Designing an antibody against YqfC

How can antibody loops grip a surface built largely from beta strands and lined with greasy side chains? Leucine, isoleucine and aromatic residues offer area to bury, but any backbone group or charge buried with them needs a partner to replace water. This is the problem posed by our site on the sporulation protein YqfC from Anaerofustis.

Target sequence: MKNFINDTKEKLTKSLQLPEEILLEKLNIEIMGNEKMNIINHKGIIFYSPENIRINTSSGLLSINGKDLLLSTLISEELIIEGQITSIEYII

Starting antibody Fv: VH: EVQLVESGGGLVKPGGSLKLSCAASGFTFDDYNMSWVRQTPEKRLEWVAMILSYEDETYYPDSVKGRFTISRDNAKNTLYLQMSSLRSEDTAMYYCARQSFSLDLDYWGQGTLVTVSA VL: DIQMTQSPASQSASLGESVTITCLASQTIPILLAWYQQKPGKSPQLLIYAASNLADGVPSRFSGSGSGTKFSFKISSLQAEDFVSYYCQQIFGHPYTFGGGTKLEIK

The two are predicted to dock like this:
């Protein structure tokens, strides 16, 4: 059932030329330089400090390290991190 | 329905110890960070301990560090606060609270009163 | 520690009026601020998270705004049940500190 539904969504995505991550509700991480990070379809924040942010995702716990990190946006499907990002690590 | 029920408060002399418990129900306890927050007789709210869902990392303010220990038993859906070397300024209503995934405290128990008096 | 200076400490108002409560942070805390309501003899209840988002089931007469160092909480069209205490909390840096509280009293 899930695989069939996902296959159908992927076919529709290609036919309509929409971004795949929007239609499939998958984790999407967009990094602009080392200063800004947009995370779509996150599962919430576990820990925040200016040096470390830990985020639940469907792909595991995401740990973001840096300097002067701050959350500029936090809504149900999207969060935006700004600051100086030094490393990004999945902790599985 | 999310429920948090504290117990273990009471009257204790300075230098004494108490262990508070918080029974949790209505949610997947293992997934959530949990906190203890106290309210003094002057109605000030003070955060006093947090334990993460991940690796049970713990955090304390300087006012209680070394005297208070937060712990959890995920099998029993129970949060604990071990308090030692109690002082008169530790007199407060102690609340168990769940930390949401937006980091705020979205559910609070009804509290348990701790009185430290000679 | 981040100090949260909440004002006023008490406020009198009449039914149907609007009031605004302010929290000032001692340093910048972009949006990680919550507002709580506490009725006498009860535990606090979350009203506003991330500075401006209403918690589930909270009436729309409550609102929050601000970022950085100045945060405002507003109650429009005061109801009898609103004359209780309110607290802000910063969740940006340990220790997570609360404002001193505001007691709202009916005139």
């Amino acid at each position: 059932m899930k695989n069939f539904i996902n296959d159908t969504k992927e076919k529709l995505t290609k036919s309509l030329q929409l971004p795949e991550e929007i239609l499939l509700e998958k984790l999407n991480i967009e990094i602009m330089g080392n200063e800004k990070m947009n995370i779509i379809n996150h599962k919430g924040i576990i820990f925040y400090s200016p040096e470390n942010i830990r985020i639940n995702t469907s792909s595991g716990l995401l740990s973001i390290n840096g300097k002067d990190l701050l959350l500029s946006t936090l809504i149900s499907e999207e969060l935006i991190i700004e600051g100086q990002i030094t490393s990004i690590e999945y902790i599985i | 329905e999310v429920q948090l029920v504290e117990s273990g408060g009471g009257l204790v002399k300075p230098g004494g110890s108490l262990k508070l418990s918080c029974a949790a129900s209505g949610f997947t306890f293992d997934d959530y960070n949990m906190s203890w927050v106290r309210q003094t007789p002057e109605k000030r709210l003070e955060w006093v301990a947090m334990i993460l869902s991940y690796e049970d990392e713990t955090y304390y303010p300087d006012s209680v560090k070394g005297r208070f220990t937060i712990s959890r038993d995920n099998a029993k859906n129970t949060l604990y606060l071990q308090m030692s070397s109690l002082r008169s300024e530790d007199t407060a209503m102690y609340y168990c609270a769940r930390q949401s995934f937006s980091l705020d405290l979205d559910y609070w128990g009804q509290g348990t009163l701790v009185t430290v008096s000679a | 520690d981040i100090q949260m200076t909440q004002s006023p400490a008490s406020q009198s108002a009449s039914l149907g009026e609007s009031v605004t409560i302010t929290c000032l942070a001692s340093q910048t805390i972009p949006i990680l601020l919550a507002w709580y309501q506490q009725k006498p003899g009860k535990s606090p209840q979350l009203l506003i998270y991330a500075a401006s988002n209403l918690a589930d089931g909270v009436p729309s007469r409550f609102s929050g705004s601000g970022s950085g160092t100045k945060f405002s909480f507003k109650i429009s069209s005061l109801q009898a049940e609103d004359f209780v205490s309110y607290y802000c909390q910063q969740i940006f840096g340990h220790p997570y500190t609360f404002g001193g509280g505001t007691k709202l009293e009916i005139k």

The structures are predictions, and every change in binding is estimated by a model from those structures, with nothing measured. Antibody residues carry H: for the heavy chain or L: for the light, numbered sequentially along each; unprefixed residues are the target's. Each design is compared with the parent sequence, the best so far.

We begin with H:Glu55Asn, which leaves computed binding about level. This glutamate in the second heavy loop (CDR-H2) has no stable partner, and asparagine only grazes target Arg54. Nearby H:Tyr54 trades Ile91 for Ile46 and Arg54, to no net benefit. The parent sequence stays.

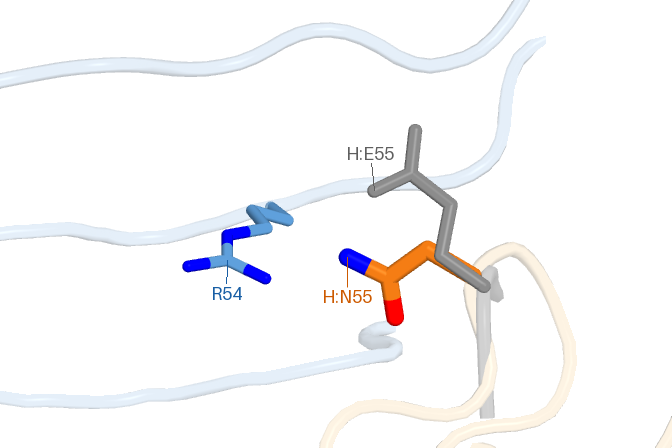
H:Glu55Asn beside target Arg54, with the old side chain gray, the new one orange and target residues blue. Only one of the repeated predictions is pictured each time, with dashes for its possible hydrogen bonds; the text counts only contacts that most of the models share.

For H:Asn33Phe + H:Phe101Leu, the predicted effect is strongly negative. H:Asn33 in CDR-H1 hydrogen-bonds to the backbone of target Ile46, which a phenylalanine side chain cannot do. H:Phe101 in CDR-H3 lies against Gly44 and Ile46 and pairs its backbone with Ile45. Either change could be responsible, and the variant cannot be placed reliably.

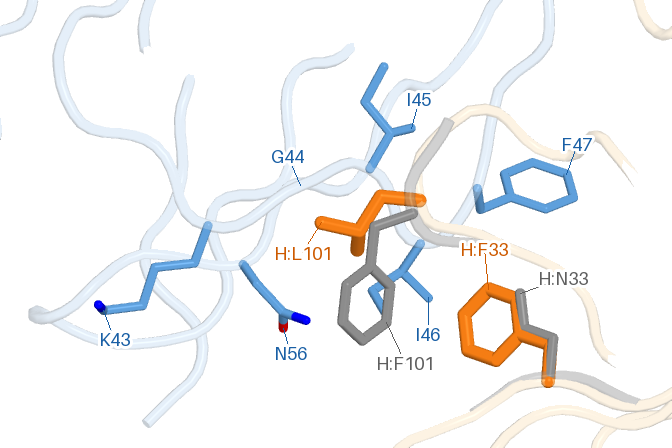
H:Asn33Phe + H:Phe101Leu overlaid on the parent pose, near target Gly44, Ile45 and Ile46.

H:Tyr54Val makes little difference to computed binding and is not kept. Tyrosine reaches target Leu61 and Ile91, while valine touches only Leu61. The ring's extra reach seems dispensable.

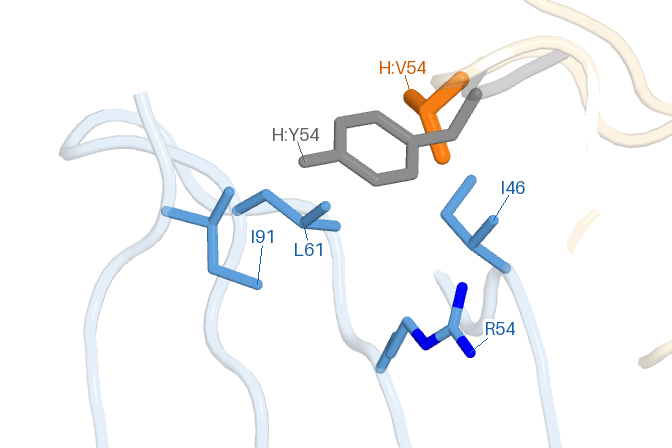
H:Tyr54Val with target Ile46, Arg54, Leu61 and Ile91.

With H:Ser53Thr + H:Phe101Val + L:Ile31Met, computed binding goes down. H:Ser53 only brushes target Ile46, but the other mutations remove the CDR-H3 ring and a branched CDR-L1 side chain resting on Leu71 and Thr73. Poorer packing is plausible, although the new arrangement is uncertain.

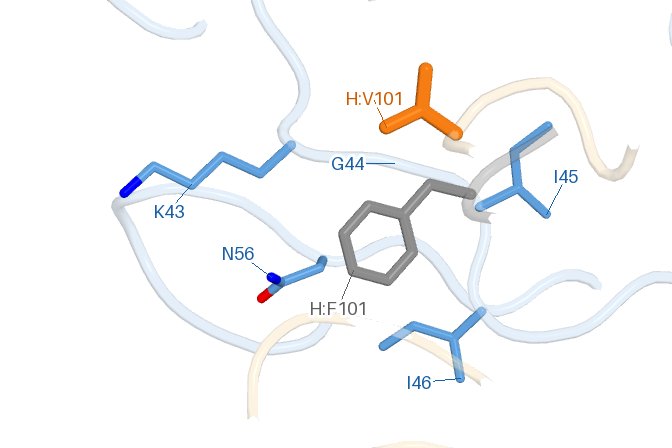
H:Phe101Val near target Gly44, Ile45 and Ile46.

H:Leu52Ser sends computed binding sharply down. This CDR-H2 leucine sits against target Phe47, and the model finds no dependable pose with serine. A small hydroxyl side chain probably cannot cover the aromatic ring as leucine does.

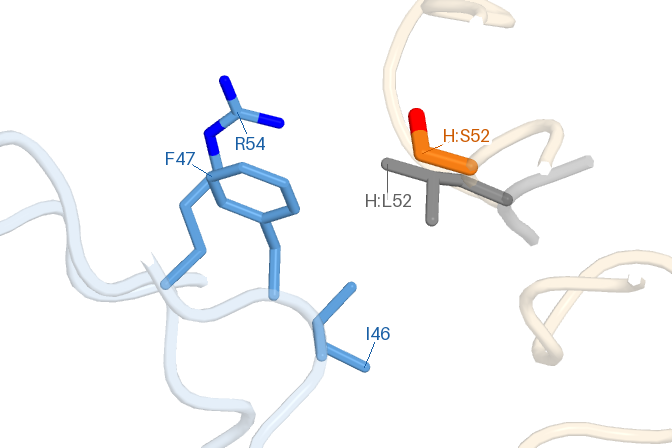
H:Leu52Ser with target Ile46, Phe47 and Arg54.

The predicted effect of H:Asn33Trp + H:Phe101Ser + H:Ser102Ile is very negative. A bulky indole replaces the asparagine bonded to target Ile46, the ring over Gly44 disappears, and a serine grazing Leu74 grows larger. With no trustworthy structure, we cannot divide the loss among them.

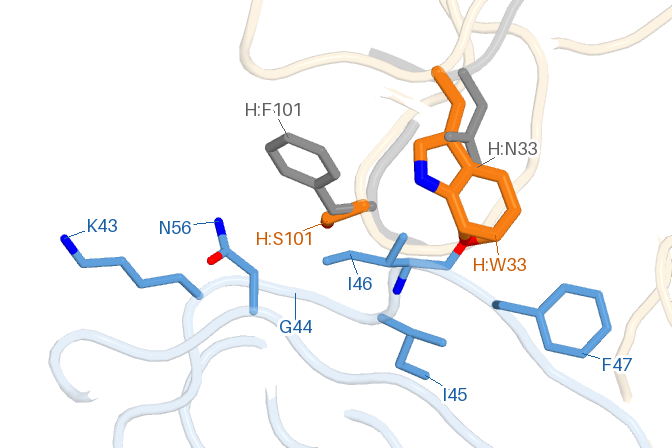
H:Asn33Trp + H:Phe101Ser near target Gly44, Ile45, Ile46 and Phe47.

Next comes H:Leu52Tyr + H:Leu103Ala, and computed binding goes far down. Tyrosine may crowd target Phe47, while alanine may be too short to replace the CDR-H3 leucine against Ile45. Both are guesses, since the binding geometry is unresolved.

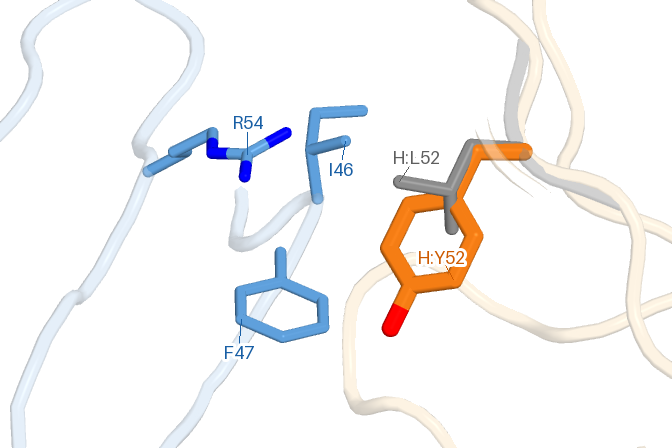
H:Leu52Tyr superimposed on the parent pose, with target Ile46, Phe47 and Arg54.

L:Leu32Ser has a large negative predicted effect. The CDR-L1 leucine touches both target Tyr48 and Leu71, bridging two strands. The serine variant has no settled pose, which suggests that this hydrophobic bridge helps anchor the light chain.

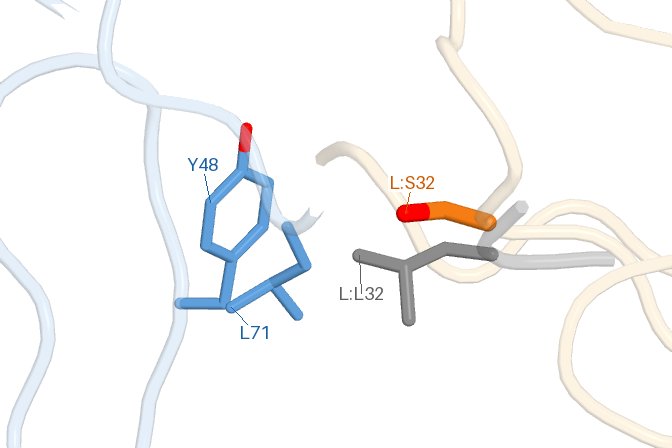
L:Leu32Ser with target Tyr48 and Leu71.

Under H:Tyr59Glu + H:Leu103Arg, computed binding goes down steeply. The original residues cover target Phe47 and Ile45, respectively. No clear pose emerges, but charges are costly to strip of water and would be poor partners for these nonpolar groups.

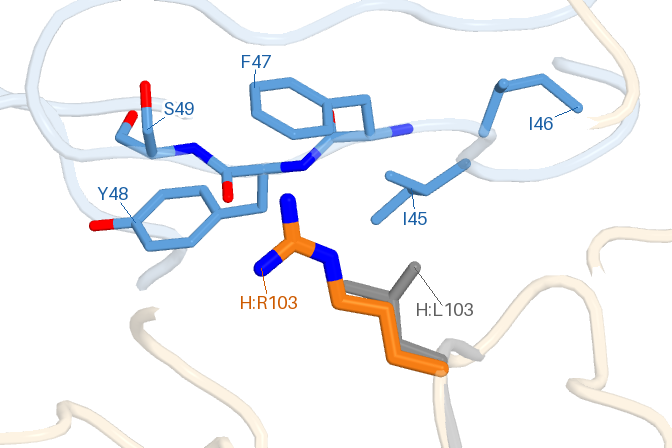
H:Leu103Arg laid onto the parent pose, beside target residues Ile45 through Ser49.

For H:Tyr54Met + L:Ile31Glu + L:Phe92Leu, the predicted effect is negative. Position H:54 has already tolerated valine, so suspicion leans toward the charge introduced by target Leu71 and Thr73, or the loss of the CDR-L3 ring against Tyr48 and Pro50. The structure is too uncertain to decide.

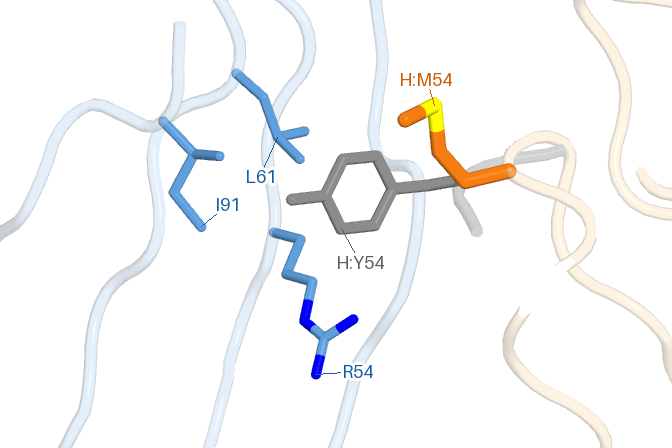
H:Tyr54Met with target Arg54, Leu61 and Ile91.

H:Phe101Ser alone takes computed binding down. Its pose is unclear, but serine can still offer a backbone hydrogen bond to target Ile45, so lost ring packing is the likely cause. The earlier triple containing this mutation fares worse still, implying an added cost from H:Asn33Trp, H:Ser102Ile or both.

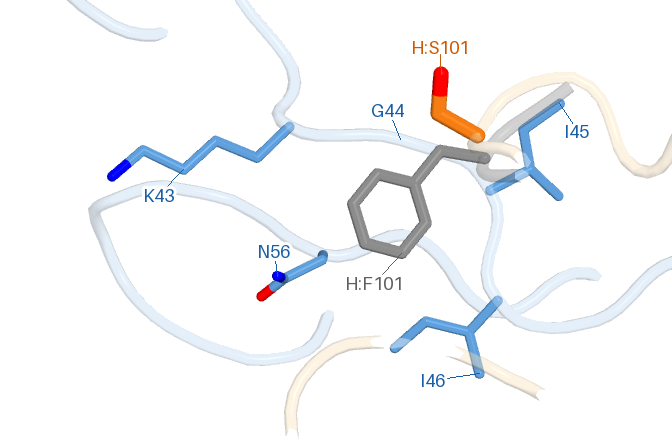
H:Phe101Ser near target Gly44, Ile45 and Ile46.

H:Ser100Ala + L:Pro30Tyr + L:Ile31Leu has a markedly negative predicted effect. H:Ser100 hardly meets target Ile45, whereas the two light-chain residues lie along Leu70, Leu71 and Thr73. Added bulk and altered branching may spoil that fit, though the model cannot position the variant with confidence. The starting antibody remains the parent sequence.

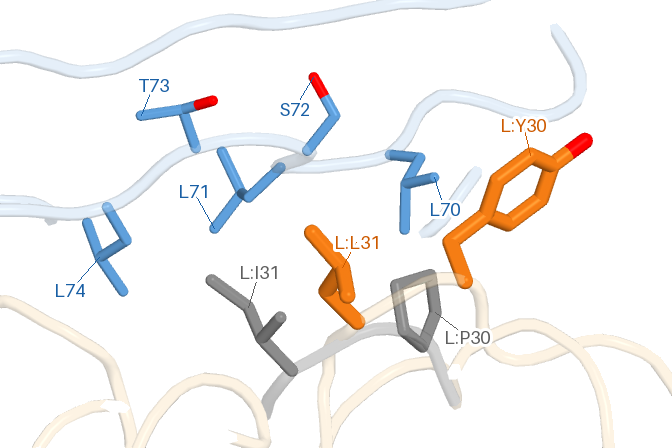
L:Pro30Tyr + L:Ile31Leu beside target residues Leu70 through Leu74.

With H:Tyr54Asp + H:Phe101Trp, computed binding goes up. Aspartate forms a salt bridge with target Arg54 and touches Ile46 and Leu61. Tryptophan keeps the backbone bond to Ile45 and spreads its larger ring over His42, Leu74, Ile75 and Ser76. H:Ser102 also settles against Leu74, while L:Phe92 loses Pro50. Charge pairing and broader burial may both contribute, and the pair enters the parent sequence.

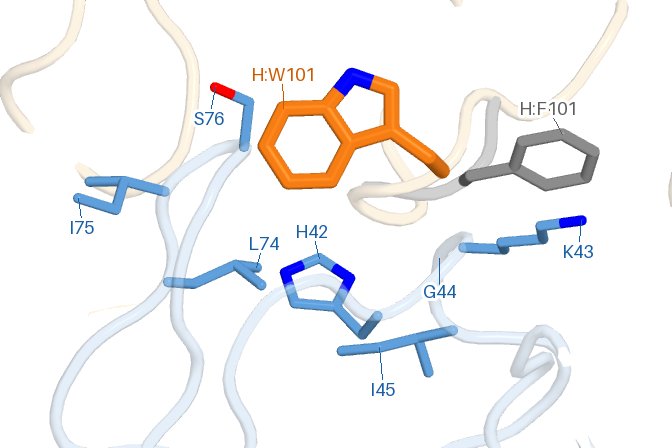
H:Phe101Trp with target His42, Gly44, Ile45, Leu74, Ile75 and Ser76.

The predicted effect of L:Pro30Gly is positive. Glycine gives up most of proline's contact with target Leu70, while L:Phe92 regains Pro50. Contacts alone hardly explain the gain; a freer backbone may let the light chain seat better. Glycine is carried forward.

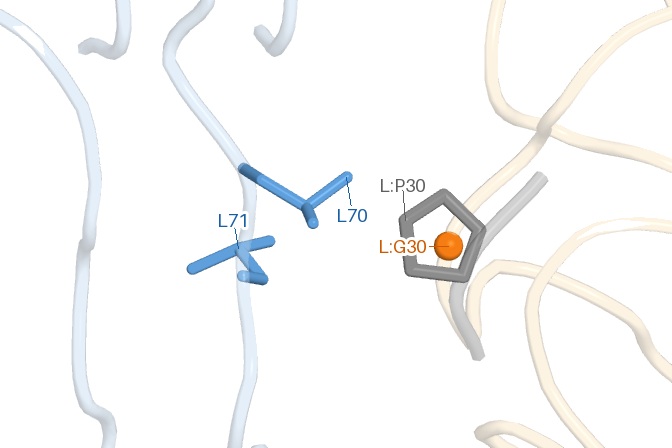
L:Pro30Gly with target Leu70 and Leu71.

H:Ser53Phe + H:Glu55Asn + H:Asp56Gly takes computed binding up. Phenylalanine presses against target Ile46, which serine only skims. Asparagine grazes Arg54, position H:56 has no lasting contact before or after, and H:Glu57 loses its salt bridge to Arg54. The new packing is a plausible cause, but it is not tested apart from the removal of two negative charges. All three join the parent sequence.

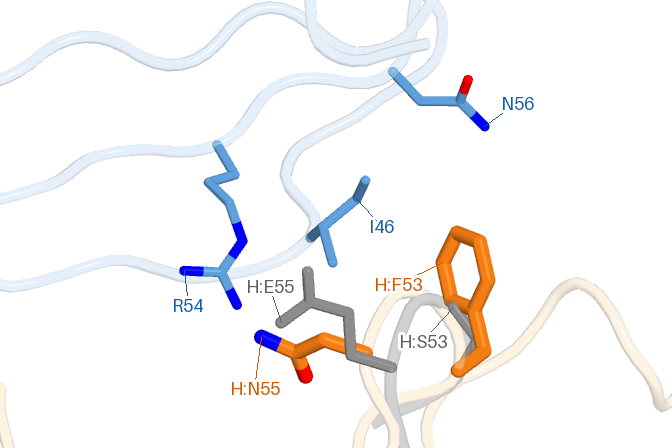
H:Ser53Phe + H:Glu55Asn with target Ile46, Arg54 and Asn56.

For H:Ser100Lys + L:Gly30Leu + L:Phe92Asn, computed binding goes a long way down. Lysine finds no steady partner, and asparagine keeps only a faint touch on target Tyr48. Leucine reaches Leu70 and Ser72, yet L:Ile31 loses Leu71, and in CDR-L2 both L:Ala50's packing on Leu74 and L:Asn53's bond to its backbone vanish. The light chain appears to shift, so the design is dropped.

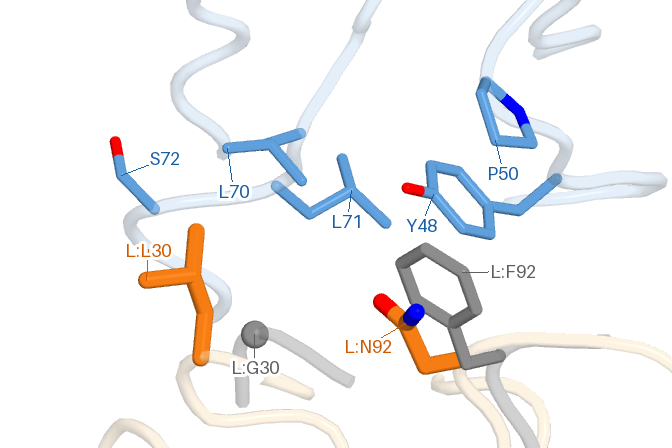
L:Gly30Leu + L:Phe92Asn with target Tyr48, Pro50, Leu70, Leu71 and Ser72.

H:Asp54Ser has a negative predicted effect. Serine still touches target Ile46 but cannot form the salt bridge to Arg54. H:Glu57 resumes pairing with that arginine, apparently without making up the loss. This supports a role for the charge at H:54, and aspartate stays.

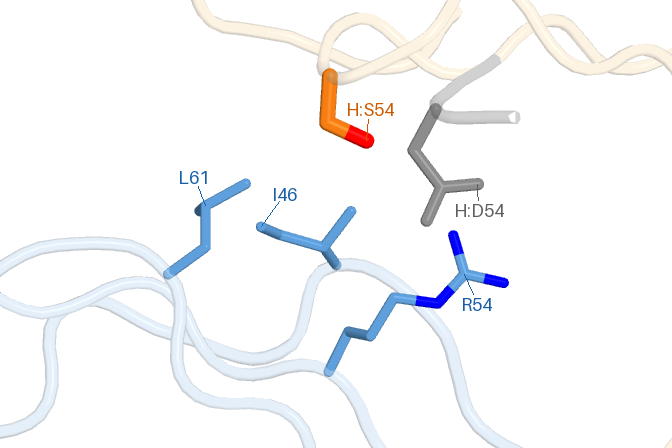
H:Asp54Ser with target Ile46, Arg54 and Leu61.

The best design therefore carries H:Ser53Phe + H:Tyr54Asp + H:Glu55Asn + H:Asp56Gly + H:Phe101Trp + L:Pro30Gly. Its computed binding is far above that of the starting antibody, and its interface is predicted with confidence.

Final sequence: VH: EVQLVESGGGLVKPGGSLKLSCAASGFTFDDYNMSWVRQTPEKRLEWVAMILFDNGETYYPDSVKGRFTISRDNAKNTLYLQMSSLRSEDTAMYYCARQSWSLDLDYWGQGTLVTVSA VL: DIQMTQSPASQSASLGESVTITCLASQTIGILLAWYQQKPGKSPQLLIYAASNLADGVPSRFSGSGSGTKFSFKISSLQAEDFVSYYCQQIFGHPYTFGGGTKLEIK

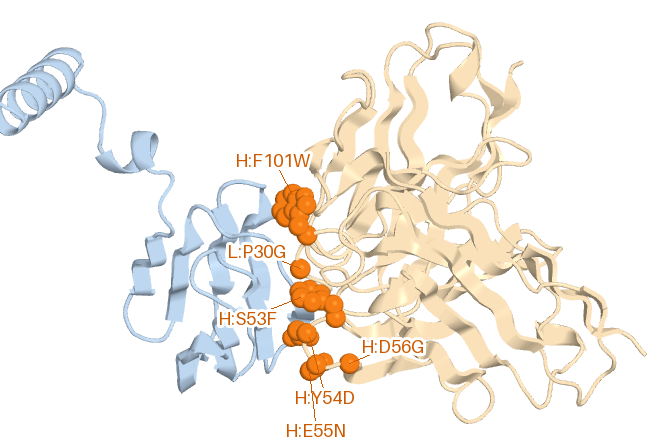
The final complex, with the target pale blue, the antibody pale orange and side chains changed from the start as orange spheres.

What does this target want? The predictions favor close hydrophobic cover: leucine at H:52 against target Phe47, leucine at L:32 across Tyr48 and Leu71, and a large aromatic at H:101, where tryptophan reaches from His42 to Ser76. The best design also uses H:Phe53, H:Tyr59, H:Leu103, L:Ile31 and L:Phe92 for packing, although these are tested only in combinations.

Among polar groups, the predictions favor those with definite partners: H:Asp54 facing target Arg54, with H:Asn33 and L:Asn53 bonded to exposed backbone. At L:30, they prefer glycine to proline. They argue against shrinking H:52, H:101 or L:32 to serine and, less directly, against bulk at H:33 or L:30 and charges on the hydrophobic patches.